# Substitutions in a minibinder designed against nitronate monooxygenase

The target was nitronate monooxygenase from Alphaproteobacteria, possibly one domain of it.

Target sequence: MPNAFTTLVGIEIPIVQAAMGGATSPQFAAAVSNAGGLGMLALGWSPPEAVRAEIRATKALTERPFGVNLVLTYPQEERLAICLEEGVPVISFFWGQAGPLMAEAPHRGGAKVLHTVGSAEQARISAEDGADAIVAQGWEAGGHVYGRVATMALVPAVVDQVAPVPVLAAGGIADGRGLGV

Starting binder: MRIFVILGDKVAVIEPLDDPDGRLRATITPPDGRRYPFVASSIAEALRELARLDEEIEADERR

This is the structural model for those sequences.
């Protein structure tokens, strides 16, 4: 039985590289994608000119889908436009408010949208705004995680709010000493 | 170098196993916090085994 998430993003195994907690680079993202998962570039703080270069370096190393993560607590319109111009197939947003650019522009550019949220209400709004999948990340280490509910309690509530939108859980990710952002 | 990955409701880390052959240690952690470590020779092998272990852990939890 195909997994709804793997079918959604066009990958072979249901594994997504986390944008936080560890290293991301064209080499690591391509290695994950070439292995059949979804590689990821964390470019939400990169200079816009570097975003295009990182995407192109990744495309030189893999023909398989990969994603770019952008943190919505900062203005991301320019970085998003570059991702879509370069044909990035998956856009991953961390936190922030769902808004008119959440899914409409990525979808016009042919991309699927993942959104990391910390509450069932945010998950509902994100799904209504067109996110294709939700990553639930609860509050497990003071101040490092967006949201106020531990991931174990959060996941069932998110699933109930957004079914049949696929839900992944990012609880317990550590950057060696803490959770990924 | 560490790579974190997400699979369903589980998280895994892949990191170098400080040895001359360039082997990797991968550890999958379900929500209950149990850790399932293993050794792999490449990222591709690690991801295949992580997907297999995820299915096996899910099956055991249903029993």
């Amino acid at each position: 039985m195909p997994n709804a998430f793997t079918t959604l993003v066009g990958i072979e195994i249901p594994i997504v590289q986390a944008a936080m907690g560890g290293a991301t680079s064209p080499q690591f993202a391509a290695a994950v994608s070439n292995a059949g998962g979804l590689g990821m570039l964390a470019l939400g703080w990169s200079p816009p000119e570097a975003v295009r270069a990182e995407i192109r370096a990744t495309k030189a190393l893999t023909e398989r889908p990969f994603g770019v993560n952008l943190v919505l607590t900062y203005p991301q319109e320019e970085r998003l436009a570059i991702c879509l111009e370069e044909g990035v197939p998956v856009i991953s947003f961390f936190w922030g408010q769902a808004g008119p650019l959440m899914a409409e522009a990525p979808h016009r550019g042919g991309a699927k949208v993942l959104h990391t949220v910390g509450s069932a209400e945010q998950a509902r709004i994100s799904a209504e705004d067109g996110a294709d999948a939700i990553v639930a990340q609860g509050w497990e280490a003071g101040g490092h995680v967006y949201g106020r509910v531990a991931t174990m309690a959060l996941v069932p509530a998110v699933v109930d709010q957004v079914a049949p939108v696929p839900v992944l859980a990012a609880g317990g990710i550590a950057d060696g000493r803490g959770l990924g952002v | 170098m560490r790579i974190f990955v997400i699979l369903g409701d589980k998280v895994a880390v892949i990191e170098p196993l400080d040895d001359p052959d360039g082997r990797l240690r991968a550890t999958i952690t379900p929500p209950d916090g149990r850790r399932y470590p293993f050794v792999a020779s490449s990222i591709a092998e690690a991801l295949r085994e992580l997907a297999r272990l995820d299915e096996e852990i899910e099956a055991d939890e249903r029993r």

Every structure and outcome here was computed, and none was measured.

## Trial 1

With Arg2Glu and Ala44Ser, the binder ranked far lower than the starting design, which remained the parent. Binder Arg2 had formed a backbone hydrogen bond with target Ala23, while Ala44 only grazed target Ala35. The variant could not be placed reliably, so the role of either substitution was unclear.

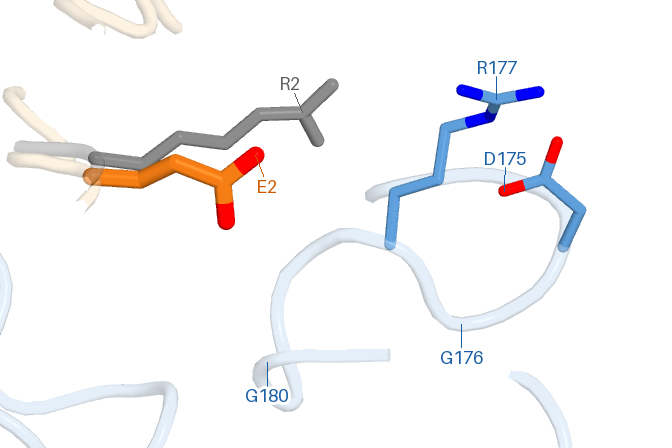
Arg2Glu near target Asp175 and Arg177, with the old side chain gray, the new one orange and target residues blue. These views use one predicted model apiece and draw its polar contacts as dashes; the text goes by what most predictions agree on, which may be fewer bonds.

## Trial 2

Val5Leu and Asp9Asn improved the modelled interface, giving a new parent. On the binder's first strand, Leu5 kept valine's contacts with target Ile15 and Gln17 but lost Val16. Loop residue 9 stayed marginal to target Ala169. The longer leucine may have filled its space better, although the contacts showed no obvious gain.

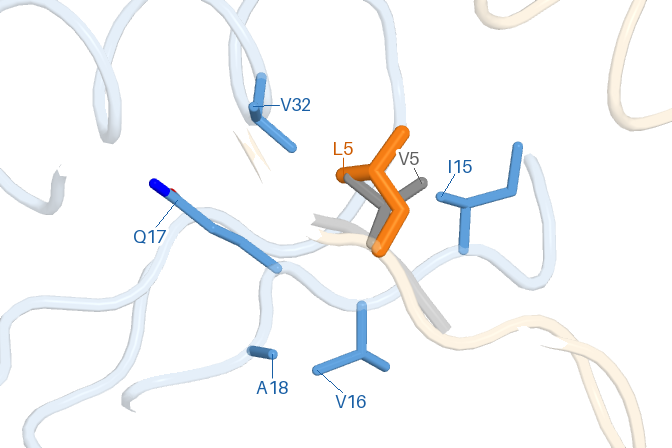
Val5Leu beside target Ile15, Val16 and Gln17.

## Trial 3

Leu7Val, Gly8Asp, Ala44Gly and Leu47Ala together were disfavored by the calculation and dropped. Leu47, on the binder's helix, had rested against target Ile13, Ile15, Val32 and Ala35, a hydrophobic patch that alanine scarcely reached. Residue 8 switched its backbone hydrogen bond from target Ala169 to Pro14, while Val7 still met Ile15. Lost helix packing was a plausible cause.

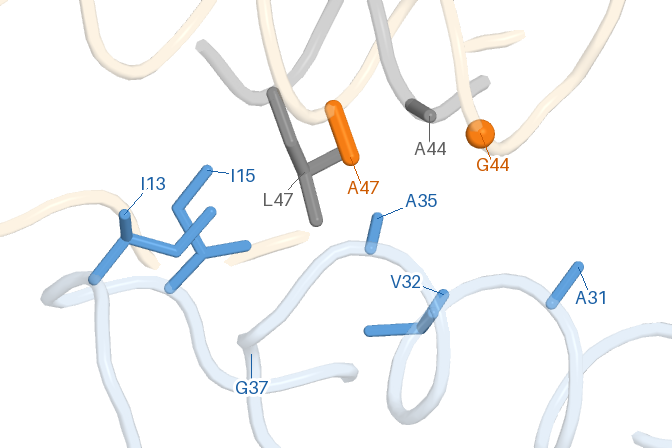
Leu47Ala and Ala44Gly opposite target Ile13, Ile15, Val32 and Ala35.

## Trial 4

Predicted affinity was lower with Phe4Pro, Lys10Arg and Ala51Gly, so the parent stayed. Binder Pro4 retained the backbone bond to target Ala18 and the contacts with Gly21 and Gly22, but Leu47 lost target Ile13. Residues 10 and 51 remained peripheral. Proline in a strand and glycine in a helix can both destabilize a fold, which may have mattered here.

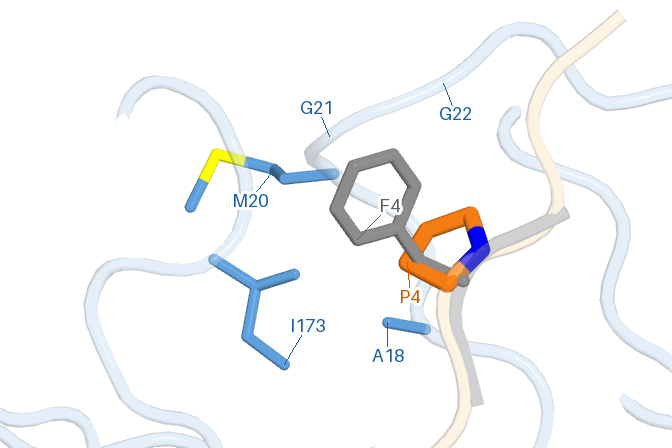
Phe4Pro beside target Ala18, Gly21 and Gly22.

## Trial 5

The Leu5Arg and Asn9Phe variant underperformed badly in silico and was discarded. Binder Arg5 held no stable contact where leucine had met target Ile15 and Gln17, and Phe9 only brushed target Val167. The binder shifted, losing its backbone bonds to target Ala18 and Ala23. A charge was probably hard to accommodate at this largely nonpolar spot.

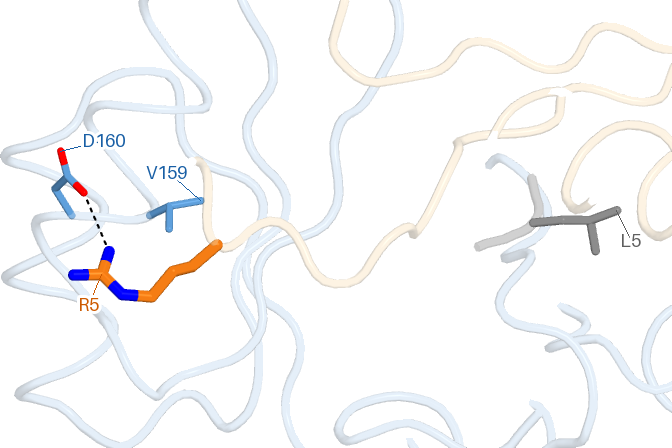
Leu5Arg with target Val159 and Asp160, the old binder superposed on the new pose.

## Trial 6

Ile3Leu, Phe4Asp, Val11Asn and Leu47Phe ranked higher as a set and became the parent. Binder Leu3 kept target Phe28 and exchanged Gln17 for Val32. Asp4 preserved the backbone bond to target Ala18 and added a hydrogen bond to the Gly22 backbone. Asn11, on the second strand, traded nonpolar contact with target Ala170 and Ile173 for a hydrogen bond to the Gly171 backbone.

On the helix, Phe47 covered target Ile15, Val32, Ala35 and Gly37, giving up Ile13. Glycines leave their backbone accessible to short polar side chains, while an aromatic ring suits a hydrophobic patch. Either effect could have helped, but no substitution was tested alone.

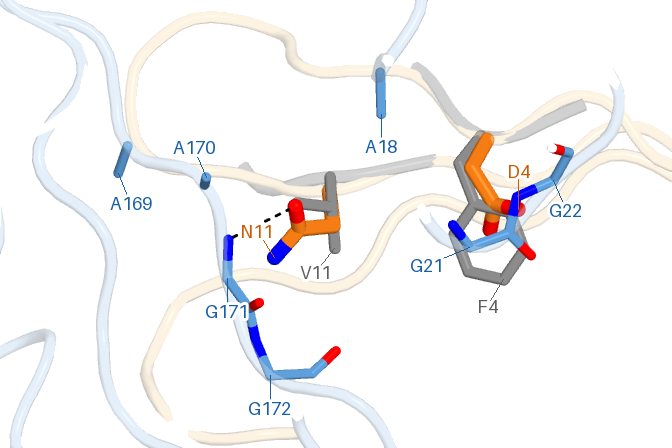
Phe4Asp and Val11Asn near target Gly21, Gly22 and Gly171.

## Trial 7

Under Asp4Lys, Leu7Trp, Pro31Ala and Ile43Asp, the modelled interface deteriorated sharply, and none was kept. No dependable binding mode emerged. In the parent, Asp4 had bonded to target Gly22, Leu7 lay against Pro14 and Ile15, Pro31 against Met152, and Ile43 against Ala35. Lysine could not accept hydrogen bonds as aspartate did, tryptophan risked crowding, and Asp43 put charge at a nonpolar contact.

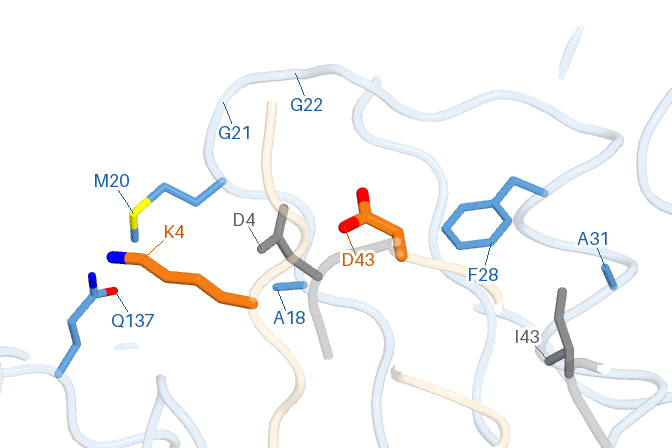
Asp4Lys and Ile43Asp with target Gly21, Gly22, Phe28 and Ala31.

## Trial 8

Arg2Thr, Leu3Met and Ile43Phe were strongly disfavored by the calculation, leaving the parent unchanged. Binder Thr2 lost the backbone bond to target Ala23 and only skimmed Gly22. Met3 kept target Phe28 and Val32, while Phe43 met Ala31 instead of Ala35. Both variants that replaced Arg2 fared poorly, suggesting that it helped seat this end of the strand, though both carried other substitutions.

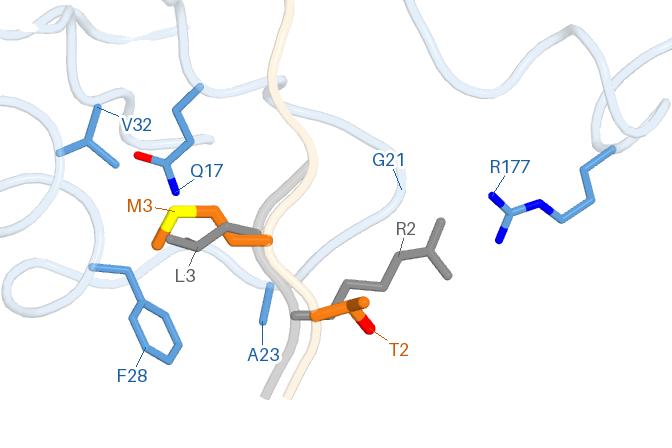
Leu3Met and Arg2Thr near target Ala23, Phe28 and Val32.

## Trial 9

Ile14Val, Asp18Asn and Arg52Glu outperformed the parent in silico and were carried forward. Binder residues 14 and 18 had no lasting target contact before or after, and Glu52, on the helix, gained only a faint touch of target Met1. These contacts did not explain the gain.

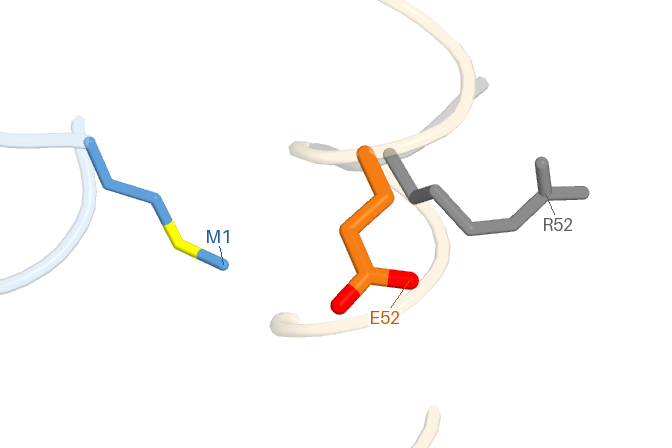
Arg52Glu near target Met1.

## Trial 10

A variant with Gly8Ala, Arg48Tyr and Ala51Arg ranked lower and was set aside. Binder Ala8 kept the backbone bond to target Ala169, Tyr48 remained peripheral, and residue 51 moved from target Met1 to Ile13. Little was visibly lost. The loop may have needed glycine's conformational freedom, which would also fit the Gly8Asp variant.

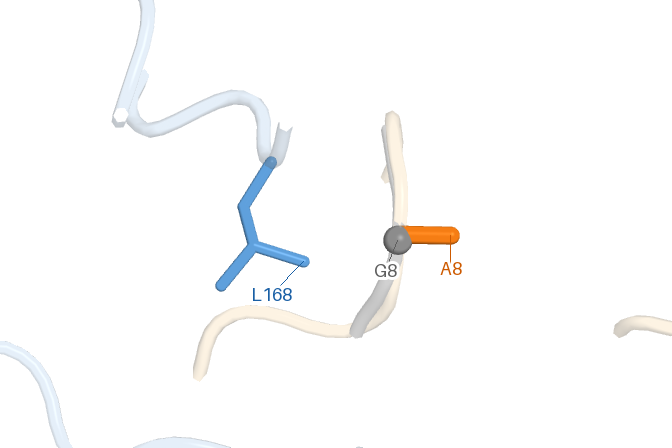
Gly8Ala beside target Leu168.

## Trial 11

Predicted affinity was much lower for Ile6Met, Asn9Tyr and Lys10Tyr, which were not retained. Binder Met6 kept the backbone bond to target Val16 and spread toward Val135 and Ala169, but lost isoleucine's contact with Ala18. Tyr9 reached target Val155, Val159 and Val167, Tyr10 stayed marginal, and Ile43 lost target Ala35. The broader contact brought no benefit, perhaps because branched isoleucine suited the strand better or the loop tolerated aromatics poorly.

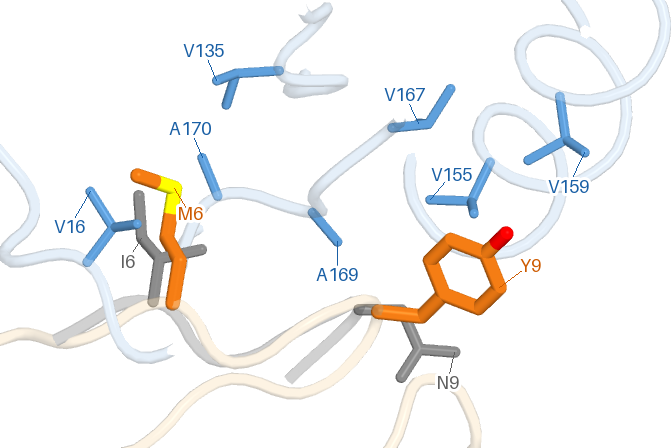
Ile6Met and Asn9Tyr among target Val16, Val135, Val155, Val159 and Val167.

## Trial 12

With Ala12Val, Asp21Glu and Phe38Leu, the design ranked about level with the parent, which was kept. None of these binder positions engaged the target consistently in either form, which probably explained the indifference. Leu5 picked up target Val16 and Val32 without apparent benefit.

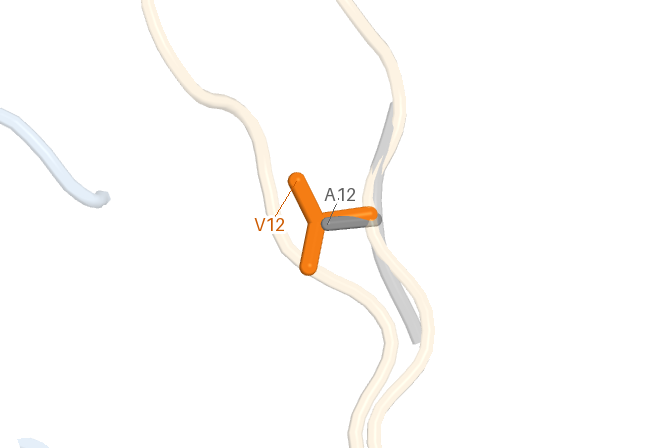
Ala12Val, with no target residue close enough to draw.

## Trial 13

Leu3Trp, Leu5Lys, Leu7Val and Asn11Asp made the modelled interface deteriorate severely and were rejected. The complex had no trustworthy arrangement. The three binder leucines had covered target Pro14, Ile15, Gln17, Phe28 and Val32, and Asn11 had bonded to Gly171. Lys5 echoed the charge of Arg5, tryptophan may have been too bulky, and aspartate lacked asparagine's hydrogen bond donor.

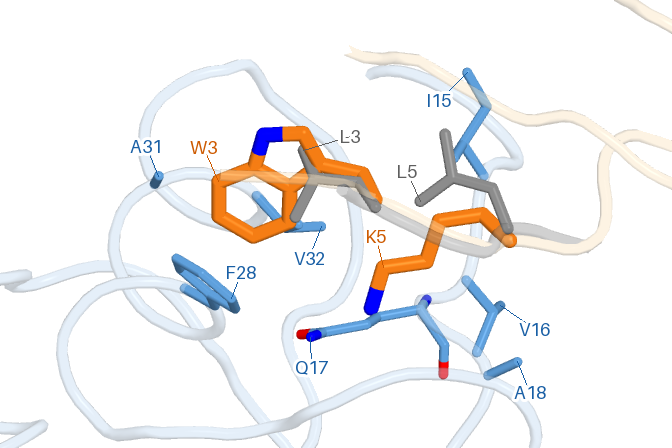
Leu3Trp and Leu5Lys near target Ile15, Gln17, Phe28 and Val32, the variant superposed on the parent's pose.

## Trial 14

The combination of Leu7Ile, Asn9Asp, Asn11Gln and Val14Ile underperformed in silico, and the parent stood. Binder Ile7 kept target Ile15 but lost Pro14. Gln11 bonded to the backbones of target Ala169 and Gly171, while Asp9 stayed marginal and Ile14 made no lasting contact. The added hydrogen bond may not have offset poorer packing at position 7 or the reversal of earlier substitutions at 9 and 14.

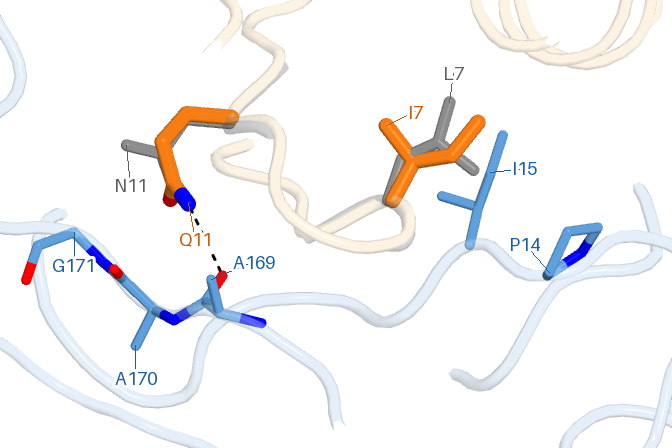
Asn11Gln and Leu7Ile with target Pro14, Ile15, Ala169 and Gly171.

## Trial 15

Leu3Ala with Leu5Val ranked far lower and was not adopted. No reliable complex was predicted once the leucines facing target Phe28, Val32, Ile15 and Gln17 were shortened. Val5 had supported a bound model in the starting design, alongside Ile3, so Ala3 or the combined loss of bulk was the likelier cause.

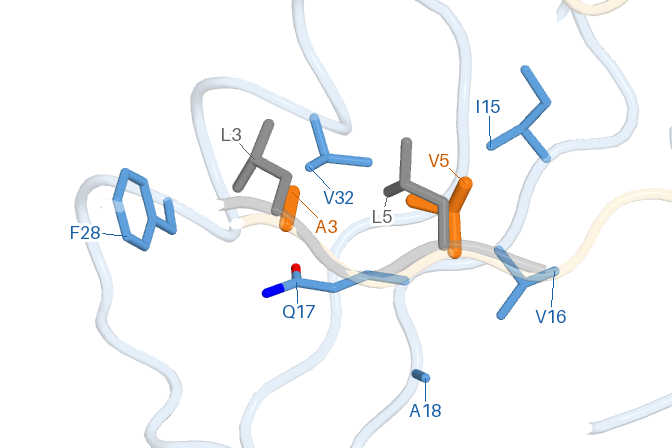
Leu5Val and Leu3Ala opposite target Ile15, Gln17, Phe28 and Val32.

## The best design and what the predictions favor

The best design came from trial 9 and included the substitutions of trials 2 and 6. It ranked far higher than the start, with a confidently predicted interface.

Final binder: MRLDLILGNKNAVVEPLNDPDGRLRATITPPDGRRYPFVASSIAEAFRELAELDEEIEADERR

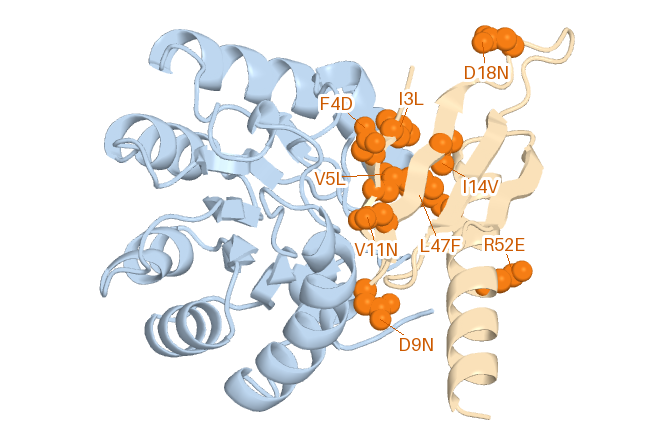
The final complex, with the target pale blue, the binder pale orange and side chains differing from the start as orange spheres.

The predictions favored a binder whose first strand and adjoining loop made backbone hydrogen bonds from positions 4, 6 and 8 to target Ala18, Val16 and Ala169. Medium-sized aliphatic side chains supplied the packing: leucines at 3, 5 and 7 against target Phe28, Val32, Ile15 and Pro14, and Ile6 against Ala18, Leu168 and Ala170. Short polar residues, Asp4 and Asn11, suited the backbone at target Gly22 and Gly171. On the helix, the favored design had a large hydrophobe, Phe47, over target Ile15, Val32 and Ala35, flanked by Ile43 and Leu50.

Because substitutions always came in groups, individual preferences remained inferences. The calculations favored keeping binder Arg2 and Gly8, and avoiding positive charge at 5, alanine at 3 or 47, tryptophan at 3 or 7, and aromatics at 9.